# Side-chain substitutions in a minibinder against the Obg OCT domain

The target was the OCT domain of the GTPase Obg from *Renibacterium salmoninarum*.

Target sequence: PRAVNRKEFTIRPEERNLEPLFRVLGAKPVRWVKQTDFTNEEAIGYLAERLNKLGVEDGLFKKGAKPGDTVVIGEDGENAVVFDWEP

Starting minibinder sequence: SSEDRPKIFQVQEGNKLFIILQFKKRALRRRGISEEELLARLKDFASSLGVPPENVELKNNPGSKVYIVTVIITEPVSEEKIKEALERYPFFR

A model of the two together, with the target as the first chain:
């Protein structure tokens, strides 16, 4: 399928201050985060659903992420979101 | 209990950092913690980071299962200090 030749997102395992984190990058995840009102519980649920349908949850598992690990969506110095992953 | 733990998001927007905490209303009721007490405790948390109380906001939508507290950080605070403050707060157990 054509989607295999275009990366929707990447997950970059990183280490910061000797602690692991997983950085999610990609035009869609970054745009969706920027569009999300994090003071709205339903909006957060919708964001999570869209990210997981895109394959982010599966990707995190494949990269070795575990419940409670830090996930960052976006690059440092941009509108990034940091949270503890709860699959 | 993980059910009693708030969900926490750190959202960077320009030069501001928003710490957004979602507390389950049912969990707070079981502990006897009122909306007013929750706000007061989160203002104390913010103060430990050097954040003034006016930068702490509580949102209570009647149909929602959560209170949402937002701590707006406009002056730089280290990631380590934020992590330490979050780990020390009793609400997270």
């Amino acid at each position: 399928p054509r989607a295999v030749n275009r990366k929707e997102f990447t997950i970059r395992p990183e280490e910061r201050n000797l602690e692991p984190l997983f950085r999610v990058l990609g035009a869609k995840p970054v745009r969706w985060v920027k569009q999300t009102d994090f003071t709205n519980e339903e909006a957060i649920g919708y964001l999570a659903e869209r990210l997981n349908k895109l394959g982010v949850e599966d990707g995190l598992f494949k990269k070795g992420a575990k419940p409670g690990d830090t996930v960052v969506i976006g690059e440092d110095g941009e509108n990034a979101v940091v949270f503890d992953w709860e699959p | 209990s993980s059910e009693d733990r708030p969900k926490i998001f750190q959202v960077q927007e320009g030069n501001k950092l928003f710490i957004i905490l979602q507390f389950k209303k049912r969990a707070l009721r079981r502990r006897g913690i009122s909306e007013e007490e929750l706000l007061a405790r989160l203002k104390d948390f913010a103060s430990s980071l050097g954040v003034p109380p006016e930068n702490v906001e509580l949102k209570n939508n009647p149909g929602s299962k959560v209170y949402i507290v937002t701590v707006i950080i406009t002056e730089p605070v280290s990631e380590e200090k934020i992590k330490e403050a979050l780990e020390r707060y009793p609400f997270f157990r």

All structures and effects on binding were predicted computationally rather than measured.

## The first strand and its neighbours

The first trial changed binder glutamine 10 to phenylalanine, valine 11 to serine and glutamine 12 to valine, giving a large predicted loss against the starting design, which remained the reference. Backbone hydrogen bonds to target Val82 and Ala80 survived. However, Val11 had rested against target Phe38 and Val81, whereas Ser11 only grazed Ala80 and Val81. Lost hydrophobic packing was a plausible cause, although the substitutions were not separated.

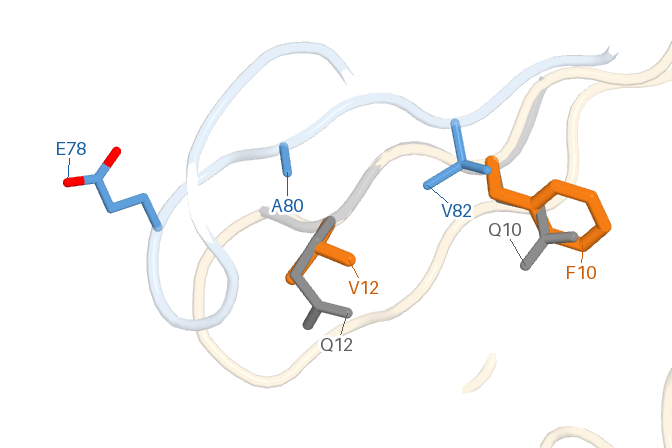
Glutamine 10 to phenylalanine and glutamine 12 to valine, with old side chains gray, new ones orange, and target Glu78, Ala80 and Val82 blue. The close-ups each come from a single predicted structure, whose polar contacts are dashed; the text counts only contacts that most of the models share.

Changing leucine 21 to alanine, on the binder's second strand, made no appreciable predicted difference. Neither side chain engaged the target consistently, and the substitution was set aside.

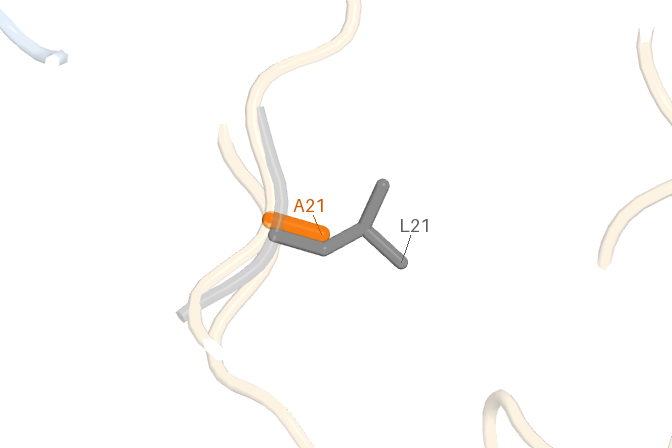
Leucine 21 to alanine, with no target residue near enough to draw.

The third trial combined glutamine 10 to isoleucine, valine 11 to tyrosine and valine 66 to lysine, and was expected to hurt. Tyr11 still met target Phe38 and Val81, and Lys66 still met target Glu41. Despite new contacts elsewhere, binder Gln12 and Gly14 lost their hydrogen bonds to target Ala80 and Asn79. The bulky tyrosine may have displaced that end of the strand.

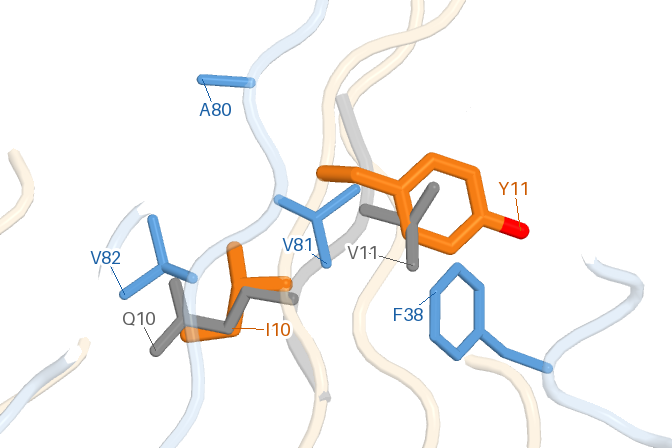
Valine 11 to tyrosine and glutamine 10 to isoleucine, beside target Phe38, Ala80, Val81 and Val82.

On its own, glutamine 10 to phenylalanine gave a slight predicted gain and entered the reference. Phe10 kept the backbone hydrogen bond to target Val82 and added packing against it, probably covering some nonpolar surface. This implicated positions 11 and 12 in the first trial's loss.

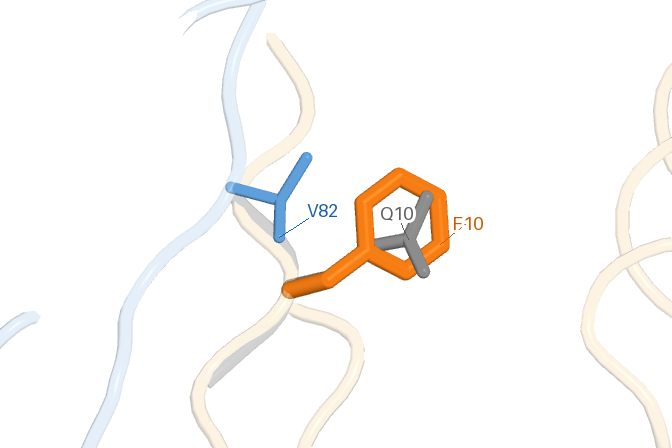
Glutamine 10 to phenylalanine, beside target Val82.

The fifth trial changed phenylalanine 10 to glutamine, leucine 21 to alanine and glutamine 22 to histidine. The combination was expected to help and became the reference. Position 10 gave up its packing on target Val82, and Ala21 made no lasting contact. On the second strand, Gln22 had only brushed target Phe38, Glu41 and Ile44, but His22 formed a hydrogen bond to the Phe38 backbone. That bond was the likeliest explanation, since only His22 distinguished this design from the neutral second trial.

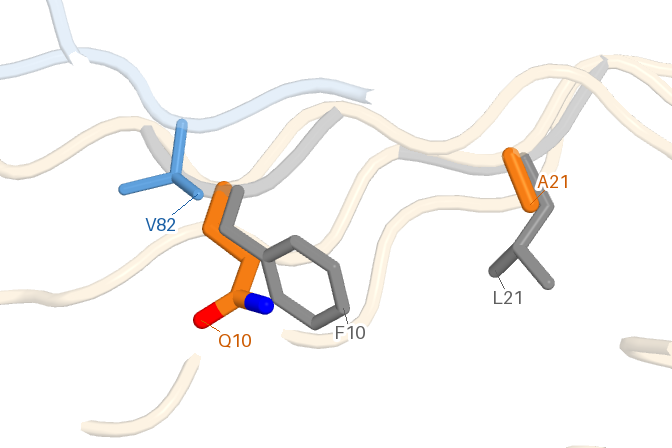
Phenylalanine 10 to glutamine and leucine 21 to alanine, with target Val82.

## The charged rim and loops

Together, glutamine 10 to tyrosine, valine 66 to histidine and glutamate 79 to aspartate left predicted binding about level. Tyr10 lay against target Val82, and Asp79 preserved the salt bridge to target Arg16. His66 gained a hydrogen bond to target Glu41 as binder Ser64 lost its own, possibly an even exchange. The reference was retained.

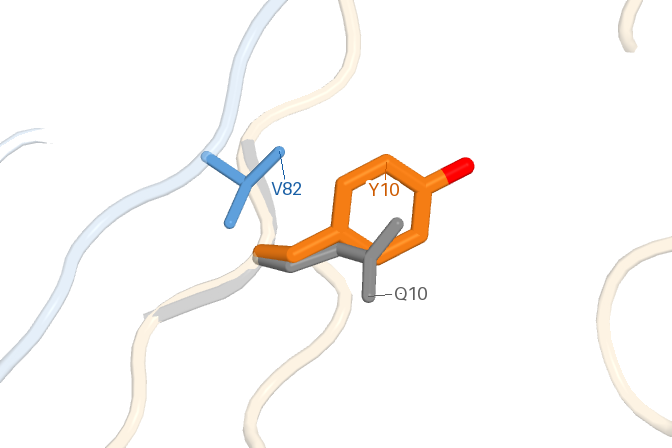
Glutamine 10 to tyrosine, next to target Val82.

In the binder's third helix, lysine 83 to glutamate was expected neither to help nor to hurt. The charge reversal removed a salt bridge to target Glu19, while another appeared between binder Arg5 and target Glu86. Either the original pair contributed little or the new one compensated.

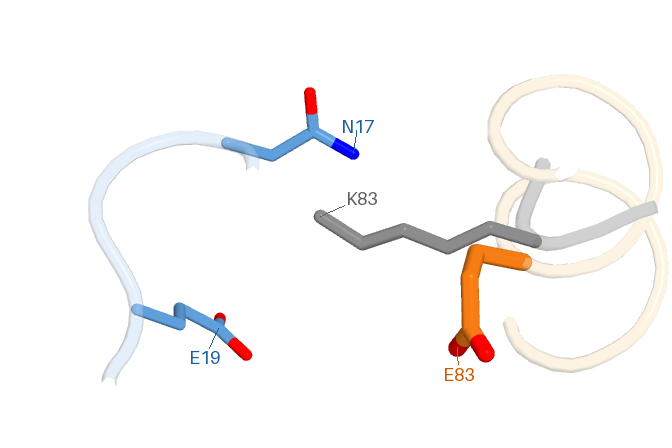
Lysine 83 to glutamate, near target Asn17 and Glu19.

The eighth trial, arginine 5 to lysine, was also predicted to be neutral. In this binder loop, Lys5 formed a salt bridge with target Asp84, which Arg5 had scarcely reached. Competition from water often makes such pairs worth little, and may have done so here.

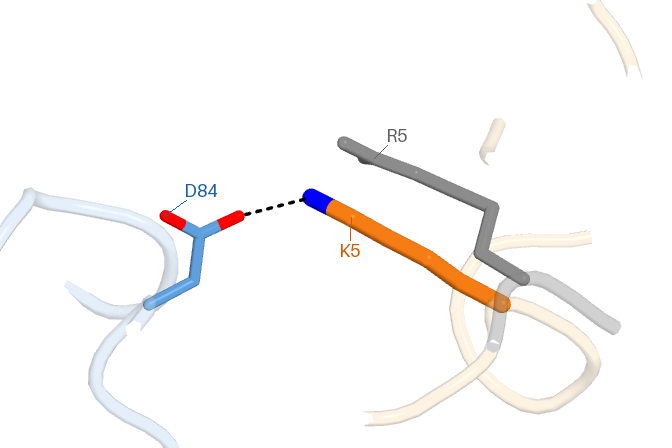
Arginine 5 to lysine, beside target Asp84.

No predicted change followed from tyrosine 89 to histidine. Neither residue at this binder loop position held a stable contact with the target, and the fifth trial's design remained the reference.

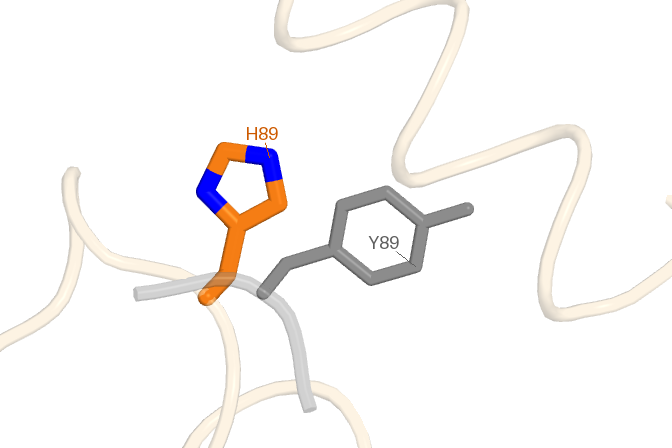
Tyrosine 89 to histidine, with no target residue within drawing distance.

## The strand pairing and the face of the sheet

The tenth trial introduced glutamine 12 to tryptophan, isoleucine 20 to alanine and threonine 70 to glutamine, for a predicted gain, and all were carried into the reference. Like Gln12, Trp12 packed against target Ala80 and bonded to its backbone. Ala20 kept contact with target Phe38 but released Thr39, against which binder Gln70 and Phe18 now settled. Binder Gly14 exchanged its hydrogen bond to target Asn79 for backbone pairing with Glu78, and binder Phe9 reached target Val81. The sheet may have seated more closely, but no single substitution could be credited.

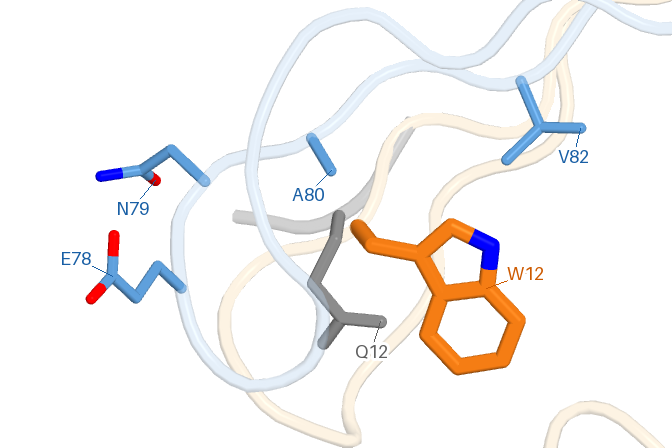
Glutamine 12 to tryptophan, among target Glu78, Asn79, Ala80 and Val82.

Changing isoleucine 8 to valine, glutamine 10 to phenylalanine and tryptophan 12 to glutamine was expected to hurt. Position 8 stayed marginal, and position 10 kept its contacts. Although Gln12 reached target Gly77 and Glu78, binder Gly14 lost its pairing with Glu78, and binder Val11 slipped off target Val81. Tryptophan may therefore have supported the strand's alignment.

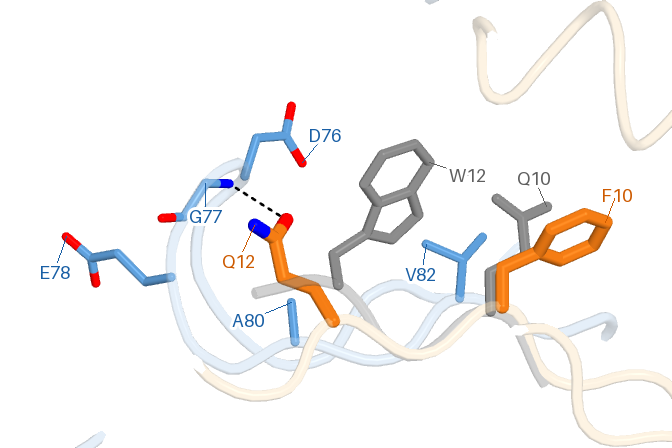
Tryptophan 12 to glutamine and glutamine 10 to phenylalanine, with target Asp76, Gly77, Glu78, Ala80 and Val82.

Shortening isoleucine 68 to valine, on the binder's fourth strand, left the prediction essentially unchanged. Both residues rested on target Thr39, suggesting that the extra carbon was dispensable.

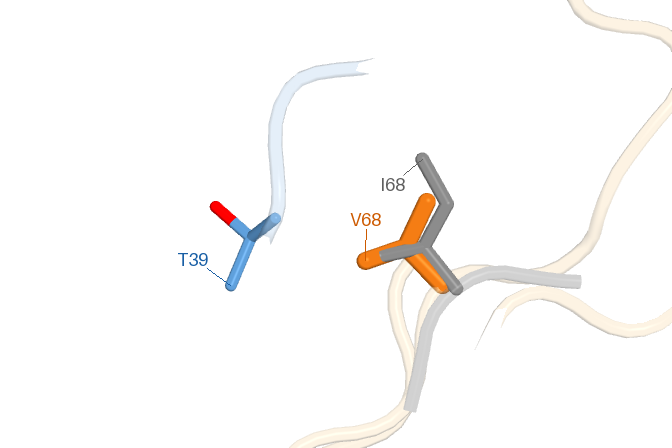
Isoleucine 68 to valine, beside target Thr39.

The thirteenth trial combined lysine 7 to arginine, tryptophan 12 to glutamine and glutamate 80 to lysine, and produced a predicted loss. Arg7 and Lys80 made only glancing contacts where their predecessors had held none. Gln12 kept the backbone bond to target Ala80 but lost the packing, and binder Gln10 and Val11 no longer packed against target Val82 and Val81. Removal of Trp12 was again a plausible cause, though it was not isolated.

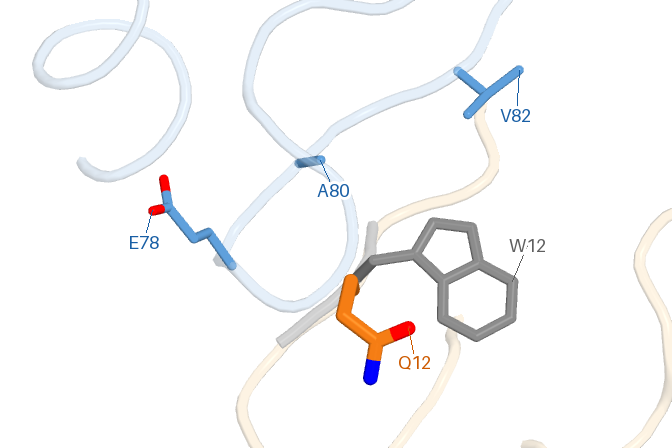
Tryptophan 12 to glutamine, near target Glu78, Ala80 and Val82.

## The margins of the sheet and the flanking helix

Serine 2 to histidine, glycine 14 to leucine and histidine 22 to asparagine were together expected to hurt severely. His2 gained a hydrogen bond to target Glu86, and Leu14 maintained the backbone pairing with target Glu78. Asn22, however, merely skimmed target Ile44, whereas His22 had bonded to the target's Phe38 backbone and packed against Glu41 and Ile44. Losing that anchor offered an explanation, though replacing a flexible loop glycine could also have been costly.

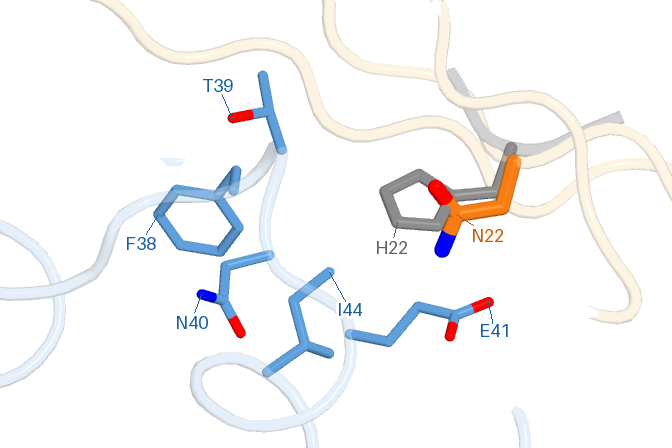
Histidine 22 to asparagine, with target Phe38, Thr39, Asn40, Glu41 and Ile44.

Converting glutamate 13 to glutamine had little predicted effect. Both residues lay at the fringe of target Glu78 and Asn79, so removing the negative charge probably relieved little repulsion.

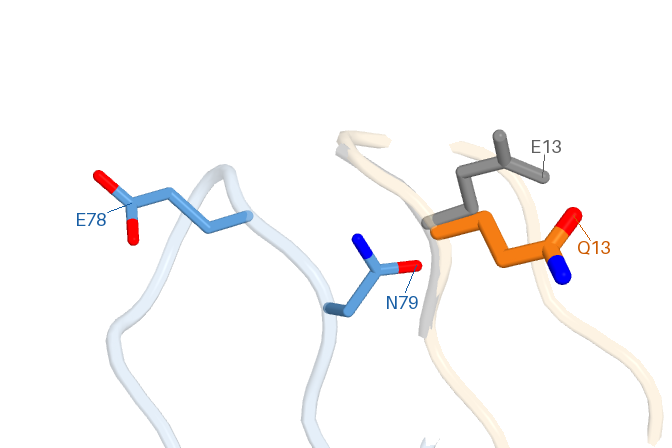
Glutamate 13 to glutamine, beside target Glu78 and Asn79.

Tested alone, glutamate 79 to aspartate brought neither a predicted gain nor a loss. The shorter acid kept the salt bridge to target Arg16 and no longer sat close to the like-charged target Asp76, apparently without net benefit.

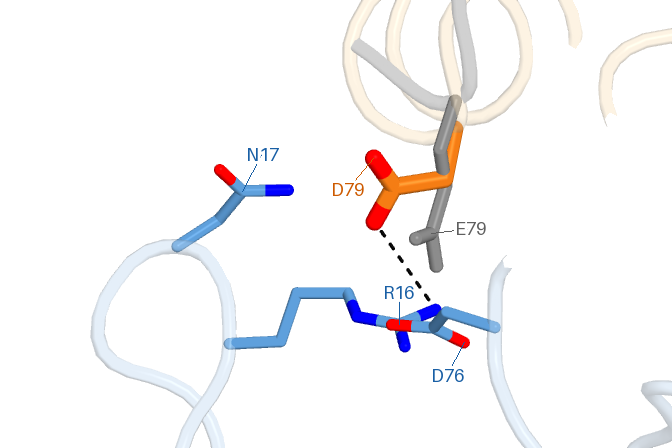
Glutamate 79 to aspartate, near target Arg16, Asn17 and Asp76.

The seventeenth trial made the substitutions glutamine 10 to glutamate, alanine 20 to isoleucine and histidine 22 to arginine, with a predicted loss. Glu10 added a salt bridge to target Arg16, and Ile20 regained target Thr39 as binder Phe18 lost it. Arg22 lacked the hydrogen bond to target Phe38 and only brushed Glu41 and Ile44. This again suggested a preference for histidine, without excluding effects from the other substitutions.

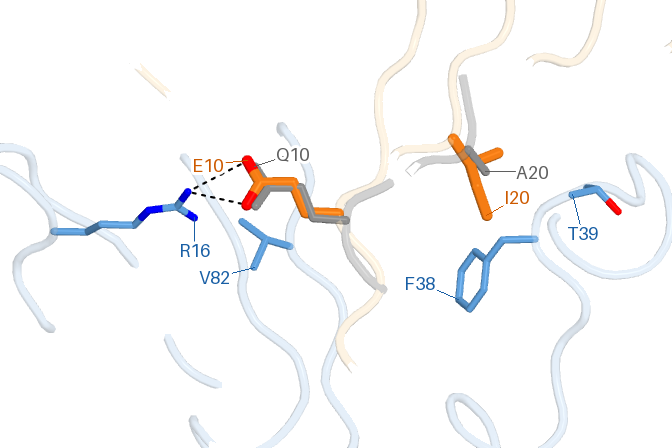
Glutamine 10 to glutamate and alanine 20 to isoleucine, with target Arg16, Phe38, Thr39 and Val82.

With valine 66 to serine, predicted binding stayed much the same. Ser66 replaced packing against target Glu41 with a hydrogen bond, while binder His22 stopped packing on that residue. The polar contact may have offset the lost packing.

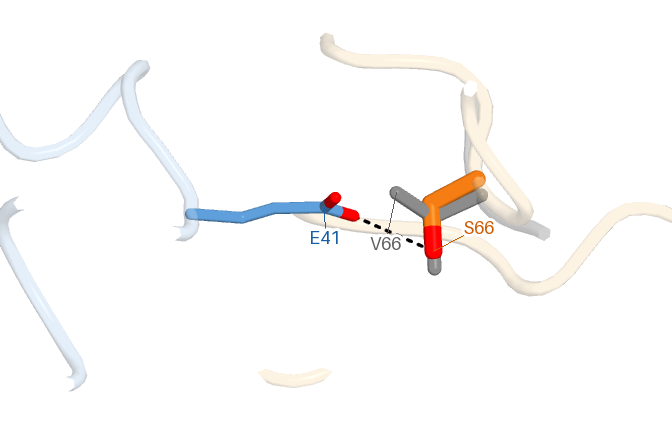
Valine 66 to serine, next to target Glu41.

## The interface as a whole

The best design came from the tenth trial and represented a large predicted gain over the start, with a confidently modelled interface. It carried Trp12, Ala20, Ala21, His22 and Gln70 as its substitutions.

Final sequence: SSEDRPKIFQVWEGNKLFIAAHFKKRALRRRGISEEELLARLKDFASSLGVPPENVELKNNPGSKVYIVQVIITEPVSEEKIKEALERYPFFR

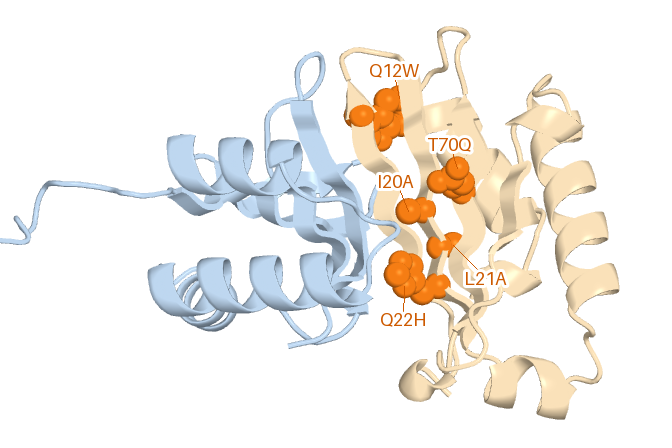
The final complex, with the target pale blue, the binder pale orange and side chains that differ from the start as orange spheres.

The predictions favored a binder strand whose backbone paired with target Glu78, Ala80 and Val82, and whose hydrophobic Phe9 and Val11 covered target Phe38 and Val81. They also favored histidine at binder position 22, bonded to the target's Phe38 backbone. A large aromatic Trp12, a small Ala20 and a longer polar Gln70 were favored as a set, meeting target Ala80, Phe38 and Thr39 respectively.

Binder position 10 accepted glutamine or an aromatic ring, and positions 66 and 68 tolerated smaller side chains. Adjusting peripheral salt bridges offered no predicted advantage. The changes to avoid, each inferred from combined substitutions, were serine or tyrosine at position 11, a return to glutamine at 12, asparagine or arginine at 22, and possibly leucine in place of Gly14.